Reshaping a nanobody against a bacterial DUF4258 domain-containing protein

The starting design was a 118-residue nanobody that lay across the strands of a bacterial DUF4258 domain-containing protein, using all three CDR loops and part of its framework. All structures here were computed, and each change's effect was inferred from predictions, not measured.

Target sequence: MIIIKSKNNIPIRLTKERWCHIISRHPELIDQKERILETIAEPEIIQEGDFGELIAIKFYKETPLTSKYLVVIYKEIESFDGFVITAYYTNKPSERRKIIWKQ

Starting nanobody: ELQLVESGGGLVQAGGSLTVSCAASGFTEDVIATGWSRQAPGKERELVAYIFDGGIISYEDTVKGRFTISRDNAKNTLYLQMNSLKPEDTAMYYCARTDDDPYDETYWGQGTQVTVSG

Predicted starting complex, target first:
């Protein structure tokens, strides 16, 4: 299990189960774990999800696919705990969601 | 086509209990989160209870200990058991779901009315 501090300085857990789920669903992320951690710690944008989750977004010029945005979805529980839900690359992050932080 | 249909709403006396259900037509294995929000007349929609993929459950503070969210994957049905109901719980209750497909769409049901009389 890996822990990284979010922009709100909350420890976010990336569990083995969640990592296995992410690479099973998104096999292109198998060597991208460090970028997931970087995106949580130093995002370019954080959007608010519809259910209180947070959506950290960071652009990467070179990925296994092409130039893409890495999107990491995580949930902060209370002021002291959190966990990664999923991650994926996209060329078009959501335009409808509220931006709650921007670099 | 994914559809979410709530049922089980109704009129209940304060202190009573009620279970609302949400049936999903169109099953997907890639759910990010599913759960319940509610909206009282003239108020903004607020979160009630959500299950995140990986099994984490989140409740709004005023319903903790009174409401229980659960899911039956075999029936593709989401439940909200509401105990110790108060007049302030009166609202239209909506189920919602977001998939982790490259579409970050949230799907909402039509809602079921819960009215708690004092």
């Amino acid at each position: 299990m890996i822990i990284i501090k979010s922009k709100n300085n909350i420890p976010i857990r990336l569990t083995k189960e969640r990592w296995c789920h992410i690479i099973s669903r998104h096999p292109e992320l198998i060597d991208q774990k460090e970028r997931i951690l970087e995106t949580i710690a130093e995002p370019e944008i954080i959007q608010e999800g519809d259910f209180g989750e947070l959506i950290a977004i960071k652009f990467y010029k070179e990925t296994p696919l092409t130039s893409k945005y890495l999107v990491v979805i995580y949930k902060e529980i209370e002021s002291f705990d959190g966990f990664v839900i999923t991650a994926y690359y996209t060329n078009k992050p959501s335009e409808r969601r509220k931006i709650i932080w921007k670099q | 086509e994914l559809q979410l249909v709530e049922s089980g709403g109704g009129l209940v006396q304060a202190g009573g209990s009620l279970t609302v259900s949400c049936a999903a037509s169109g099953f997907t294995e890639d759910v990010i989160a599913t759960g319940w929000s509610r909206q009282a007349p003239g108020k903004e929609r607020e979160l009630v209870a959500y299950i995140f993929d990986g099994g984490i459950i989140s409740y709004e503070d005023t319903v903790k200990g009174r409401f229980t969210i659960s899911r039956d994957n075999a029936k593709n049905t989401l439940y909200l058991q509401m105990n110790s109901l108060k007049p302030e719980d009166t609202a239209m209750y909506y189920c919602a779901r977001t998939d982790d497909d490259p579409y970050d769409e949230t799907y909402w049901g039509q809602g079921t009315q819960v009215t708690v009389s004092g």

Numbering runs sequentially along each chain and follows no antibody scheme. The target's Phe51 projected from a loop into a cradle formed by binder Ala33, Leu47, Tyr50, Phe52, Ala96, Thr98, Thr106 and Trp108. CDR2 covered target Phe83 and Ile85, while binder aspartates paired with target Arg18, Arg25 and Arg97. Each round changed the incumbent, the best nanobody so far.

Round 1 made p.Asp30Ala in CDR1, where the aspartate formed a salt bridge with target Arg25. The design ranked better and became the incumbent. Alanine only grazed the arginine, but binder Asp104 gained bonds to target Ser94 and Arg96. The original bridge was apparently dispensable.

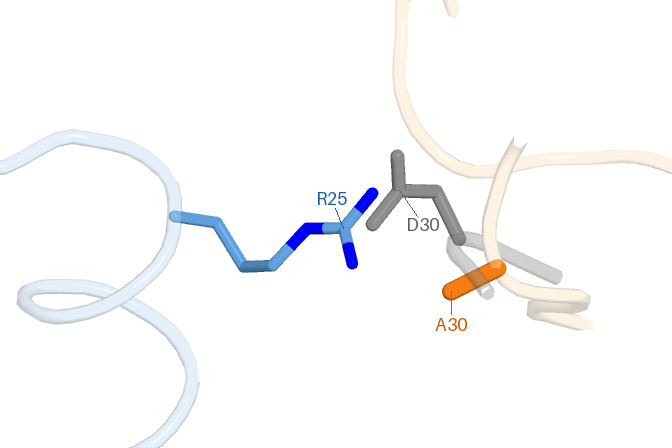
The p.Asp30Ala change beside target Arg25, with the old side chain gray, the new one orange and the target blue. Dashes in these pictures mark polar contacts in a single prediction; only those that persist from model to model count as bonds in the text.

Round 2 tried p.Thr34Ser at a CDR1 position with no lasting target contact. The ranking hardly moved, and the incumbent stayed. Serine made no stable contact either, so the missing methyl group probably mattered little.

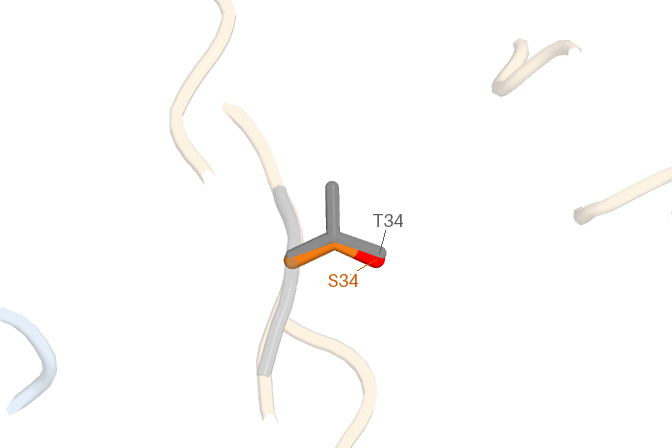
The p.Thr34Ser change, with no target residue near enough to draw.

Round 3 combined p.Ile56Val in CDR2 with p.Arg97Asn and p.Asp104Tyr in CDR3. The isoleucine touched target Ile77 and Phe83, the arginine brushed target Phe51, and the aspartate bonded to target Ser94, Arg96 and Arg97. This set ranked worse and was dropped. Valine kept its partners, and asparagine found none. Tyr104 reached target Glu53, Ile73, Thr86 and Tyr88, perhaps competing with binder Tyr103, which lost its hydrogen bond to that glutamate.

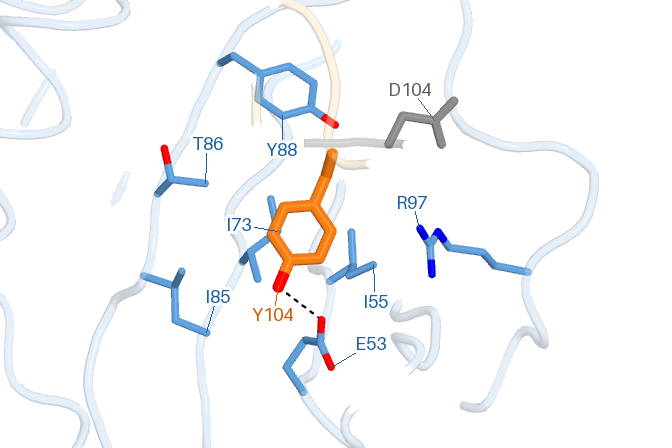
The p.Asp104Tyr change near target Glu53, Ile73 and Tyr88, with the old binder laid onto the new pose.

Round 4 brought p.Asp53Phe and p.Gly54Asn in CDR2, with p.Tyr103Pro in CDR3. The aspartate paired with target Arg18, the glycine skimmed target Glu17 and Arg18, and the tyrosine met target Glu53, Ile55, Ile73 and Tyr88. Together the changes were expected to help, and all were kept. Phe53 lay against target Arg18, Phe83 and Ile85, Asn54 against target Phe83, and Pro103 against target Ile73, Thr86 and Tyr88. Fuller coverage of the hydrophobic strands may have outweighed the lost salt bridges, though no single change could be credited.

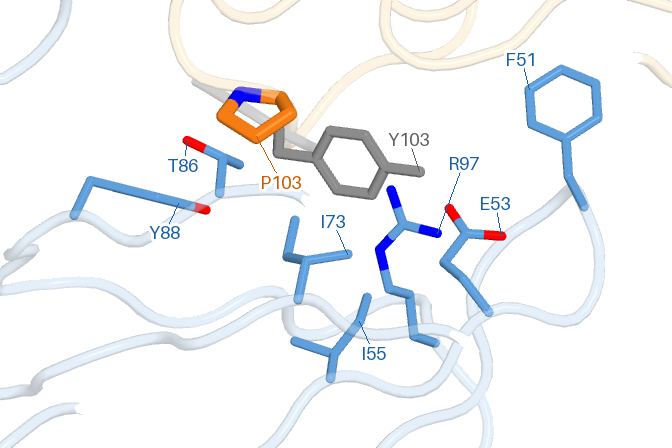
The p.Tyr103Pro change among target Glu53, Ile73, Thr86 and Tyr88.

Round 5 introduced p.Tyr50Trp and p.Phe53Asn in CDR2, plus p.Thr106Tyr in CDR3. Tyr50 hydrogen-bonded to the target's Lys75 and Phe51 backbone, Phe53 covered target Arg18, Phe83 and Ile85, and Thr106 met target Asp50 and Phe51. The result ranked far worse and was discarded. It could not be placed reliably on the target, leaving no contacts to explain the fall.

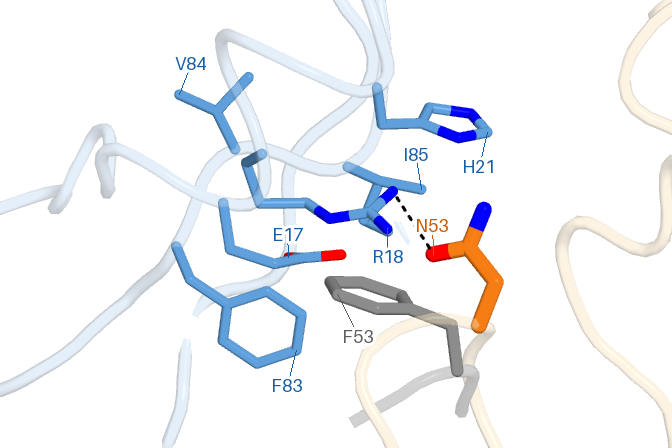
The p.Phe53Asn change near target Arg18, Phe83 and Ile85.

Round 6 tested p.Thr34His, p.Tyr50Phe and p.Asp100Tyr. Thr34 now grazed target Phe51, Tyr50 bonded as before, and Asp100 in CDR3 hydrogen-bonded to target His21, His26 and Thr86. The combination was expected to hurt badly, so the incumbent stood. His34 found no steady partner, Phe50 kept only its packing against target Phe51, and Tyr100 turned toward target Glu53, Ile73 and Ile85. Losing a compact hydrogen-bond acceptor beside the histidines was one plausible cause.

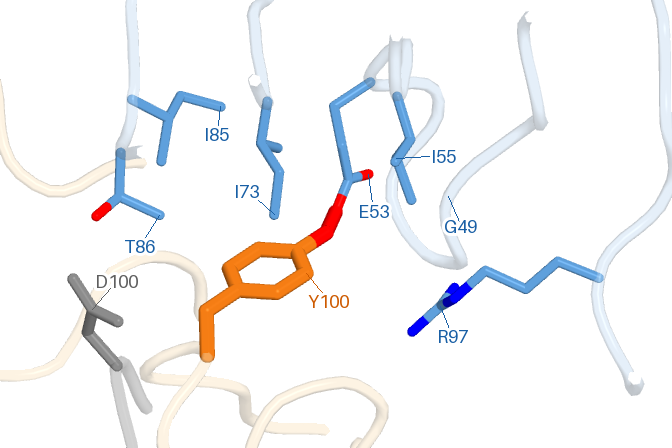
The p.Asp100Tyr change with target Glu53, Ile73, Ile85 and Thr86.

Round 7 joined p.Ile32Tyr in CDR1 to p.Phe52Tyr and p.Phe53Leu in CDR2. All three old residues touched target Ile85, with Phe52 also reaching target Phe51, Lys75 and Phe83, and Phe53 reaching target Arg18 and Phe83. Ranking far worse, the design was set aside. Tyr32 bonded to target Glu53 and Tyr52 to the target's Phe51 backbone, but Leu53 missed target Phe83 and binder Asp100 lost target His21. Those losses may have outweighed the new bonds.

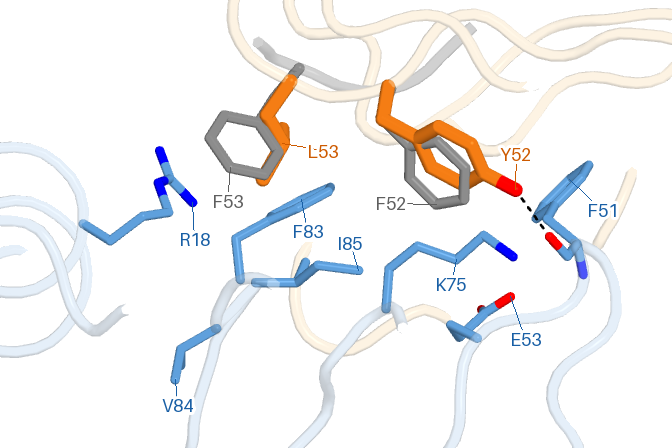
The p.Phe52Tyr and p.Phe53Leu changes against target Arg18, Phe51, Phe83 and Ile85.

Round 8 made p.Phe52Leu, p.Asp100Gln and p.Asp104Trp. Phe52 spanned the target from Phe51 to Ile85, Asp100 held the target's histidines, and Asp104 made backbone hydrogen bonds with target Arg96 and Arg97. The trio ranked worse and went no further. Leu52 retained only target Lys75 and Phe83, while Gln100 merely brushed target Arg25. Trp104 spread over target Ile73 and Tyr88, which binder Pro103 lost. Both the broken polar network and crowding within CDR3 could have contributed.

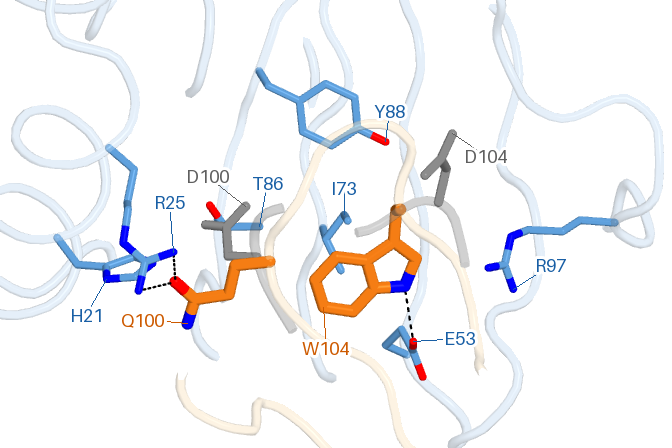
The p.Asp104Trp and p.Asp100Gln changes with target His21, Arg25, Ile73 and Tyr88.

Round 9 took p.Phe52Tyr alone, altering the ring that rested on target Phe51, Lys75, Phe83 and Ile85. It ranked level with the incumbent and was not adopted. Tyrosine hydrogen-bonded to the target's Phe51 backbone but packed only against Lys75 and Phe83, seemingly an even trade. That suggested the fall in round 7 involved the other changes.

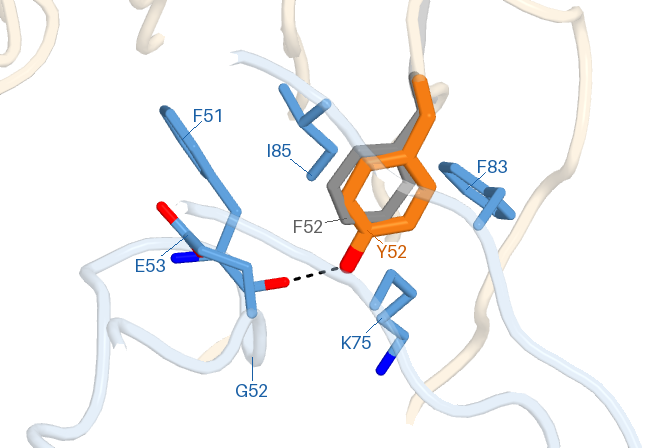
The p.Phe52Tyr change beside target Phe51, Lys75, Phe83 and Ile85.

Round 10 applied p.Phe53Ile to the ring covering target Arg18, Phe83 and Ile85. This was expected to hurt severely, and phenylalanine stayed. Isoleucine scarcely reached the arginine, and binder Asp100 again lost target His21. As leucine had hinted, hydrophobicity alone seemed insufficient here without the reach and flat face of a ring.

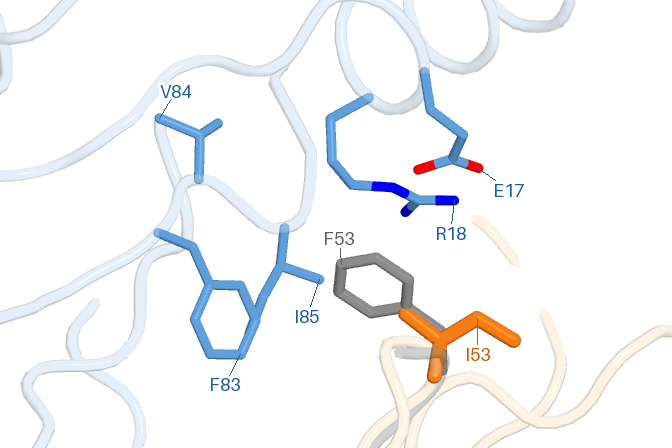
The p.Phe53Ile change near target Arg18, Phe83 and Ile85.

Round 11 grouped p.Thr34Val, p.Phe52Leu and, in CDR3, p.Thr98Ile. Both threonines lightly touched target Phe51, while Phe52 sat against target Phe51, Lys75, Phe83 and Ile85. No clear difference emerged, and the incumbent remained. Val34 stayed peripheral, Leu52 gave up target Phe51 and Ile85, and Ile98 settled against target Phe51, possibly compensating.

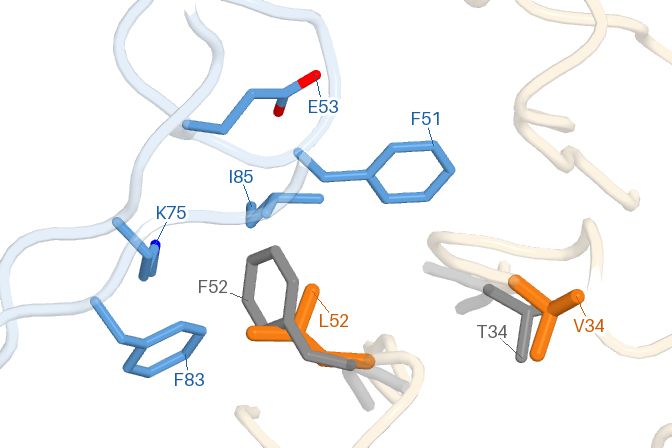
The p.Phe52Leu and p.Thr34Val changes with target Phe51, Lys75 and Phe83.

Round 12 tried p.Gly35Ala in CDR1, where glycine just reached target Phe51. The change looked neutral and was left behind. The new methyl group met that ring, while binder Thr106 lost its packing with target Asp50. There appeared to be room for a small addition, but no net benefit.

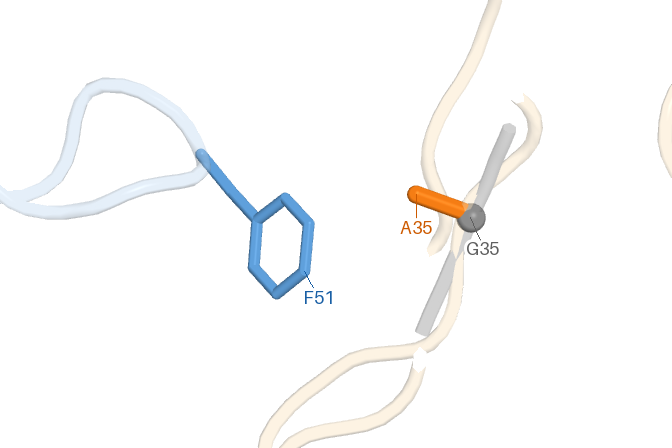
The p.Gly35Ala change next to target Phe51.

Round 13 combined p.Val31Thr, p.Phe52Tyr and p.Ile56Tyr. Val31 in CDR1 had no consistent partner, Phe52 held its usual patch, and Ile56 leaned on target Ile77 and Phe83. This design ranked better and took over as incumbent. Thr31 remained uninvolved, Tyr56 kept the same partners, and Tyr52 bonded to the target's Phe51 backbone while preserving all the earlier packing. Binder Ile32 also reached target Phe51. Since Tyr52 alone had been neutral, the gain probably required at least one of its companions.

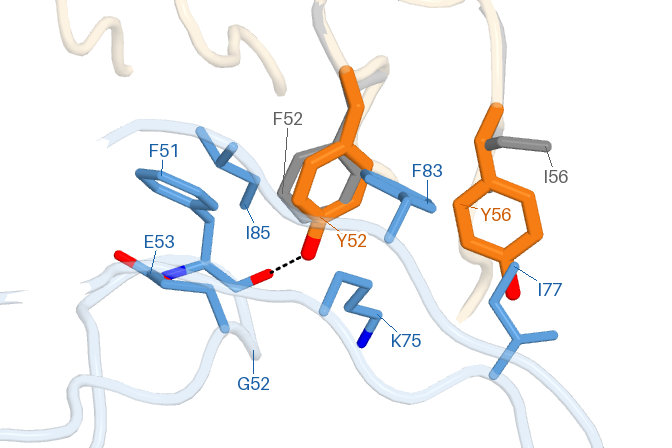
The p.Phe52Tyr and p.Ile56Tyr changes over target Phe51, Lys75, Ile77 and Phe83.

Round 14 altered CDR3 with p.Thr98Phe, p.Asp100Gln and p.Asp104Asn. Thr98 touched target Phe51, Asp100 engaged target His21, Arg25, His26 and Thr86, and Asp104 formed a salt bridge with target Arg97. The variant ranked far worse and was rejected. Phe98 and Asn104 both reached target Ile73, which binder Pro103 lost. Gln100 bonded to target Arg18 and His21 but left His26. Removing negative charges beside a basic surface may have been costly, as may the added bulk.

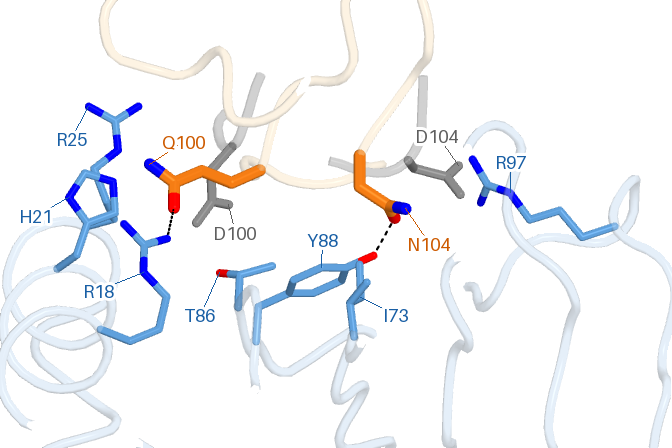
The p.Asp100Gln and p.Asp104Asn changes near target Arg18, His21, Tyr88 and Arg97.

Round 15 made p.Asn54Ser, shortening a side chain that rested on target Phe83. It was expected to hurt greatly, so asparagine was retained. Serine made only glancing contact with the ring, and binder Ile32 lost target Phe51. Reduced coverage may have mattered, though these modest differences did not fully explain so large a drop.

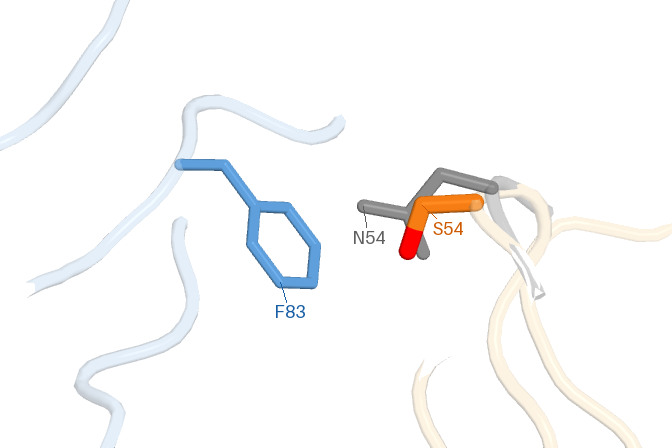
The p.Asn54Ser change beside target Phe83.

Round 16 tested p.Tyr50Trp, p.Asn54Phe and p.Asp100Phe, at positions touching the target's Phe51, Phe83 and histidine pair, respectively. The design ranked far worse, leaving the incumbent in place. Trp50 and Phe54 kept their partners, but the binder shifted and Phe100 moved to target Glu53, Ile73 and Ile85. Binder Asp101 took over the bonds to target His21, His26 and Thr86. That site seemed to favor a carboxylate, perhaps at the cost of the packing that binder Ile32 and Tyr52 lost.

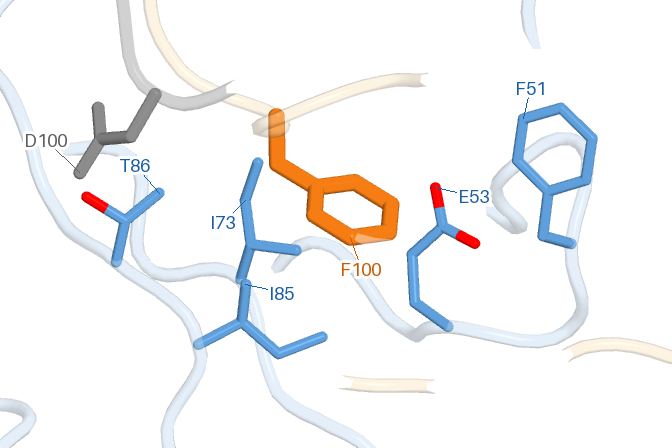
The p.Asp100Phe change near target Glu53, Ile73 and Ile85, with the old binder laid onto the new pose.

Round 17 introduced p.Ala33Phe in CDR1, where alanine sat against target Phe51. This change was expected to hurt substantially and was not kept. The new ring touched target Phe51, Glu53 and Ile85, but binder Ile32, Tyr52 and Thr98 all lost their packing with target Phe51. One large residue had probably wedged the cradle open.

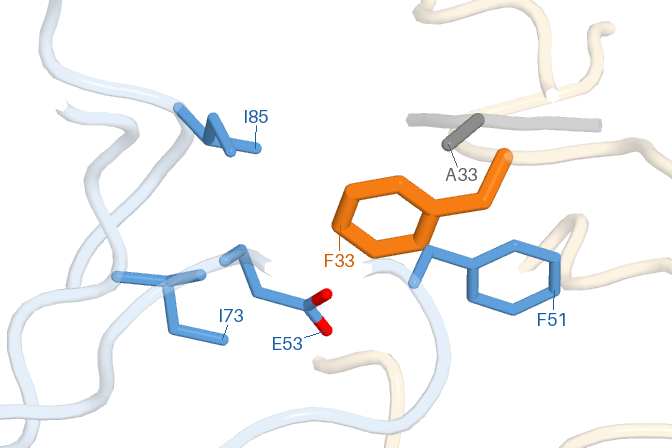
The p.Ala33Phe change among target Phe51, Glu53 and Ile85.

The best design overall came from round 13. It carried p.Asp30Ala, p.Val31Thr, p.Phe52Tyr, p.Asp53Phe, p.Gly54Asn, p.Ile56Tyr and p.Tyr103Pro, ranked far better than the start, and had a confidently predicted interface.

Final nanobody: ELQLVESGGGLVQAGGSLTVSCAASGFTEATIATGWSRQAPGKERELVAYIYFNGYISYEDTVKGRFTISRDNAKNTLYLQMNSLKPEDTAMYYCARTDDDPPDETYWGQGTQVTVSG

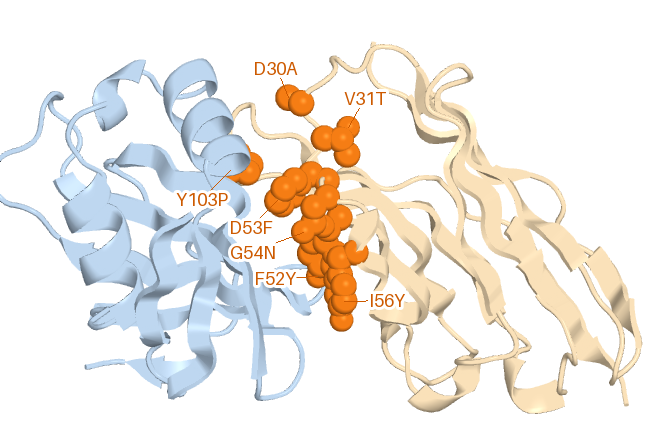
The final complex, with the target pale blue, the binder pale orange and side chains that differ from the start as orange spheres.

Against this target, the predictions favored enclosing its Phe51 with binder Ile32, Ala33, Leu47, Tyr50, Tyr52 and Thr98, keeping position 33 small. They also favored an aromatic CDR2 over target Ile77, Phe83 and Ile85. Binder Phe53 and Asn54 had the clearest support there, since a single replacement of either ranked far worse, whereas position 52 was more tolerant.

In CDR3, the preferred arrangement placed Asp100 at target His21, His26 and Thr86, a compact Pro103 on target Ile73 and Tyr88, and Asp104 beside target Arg96 and Arg97, although that evidence came from combined changes. Every set that replaced binder Tyr50 or either of those aspartates ranked worse. The predictions thus argued against bulky rings at binder positions 33, 100 and 104, against shrinking 53 or 54, and against adding a contact that displaces its neighbors.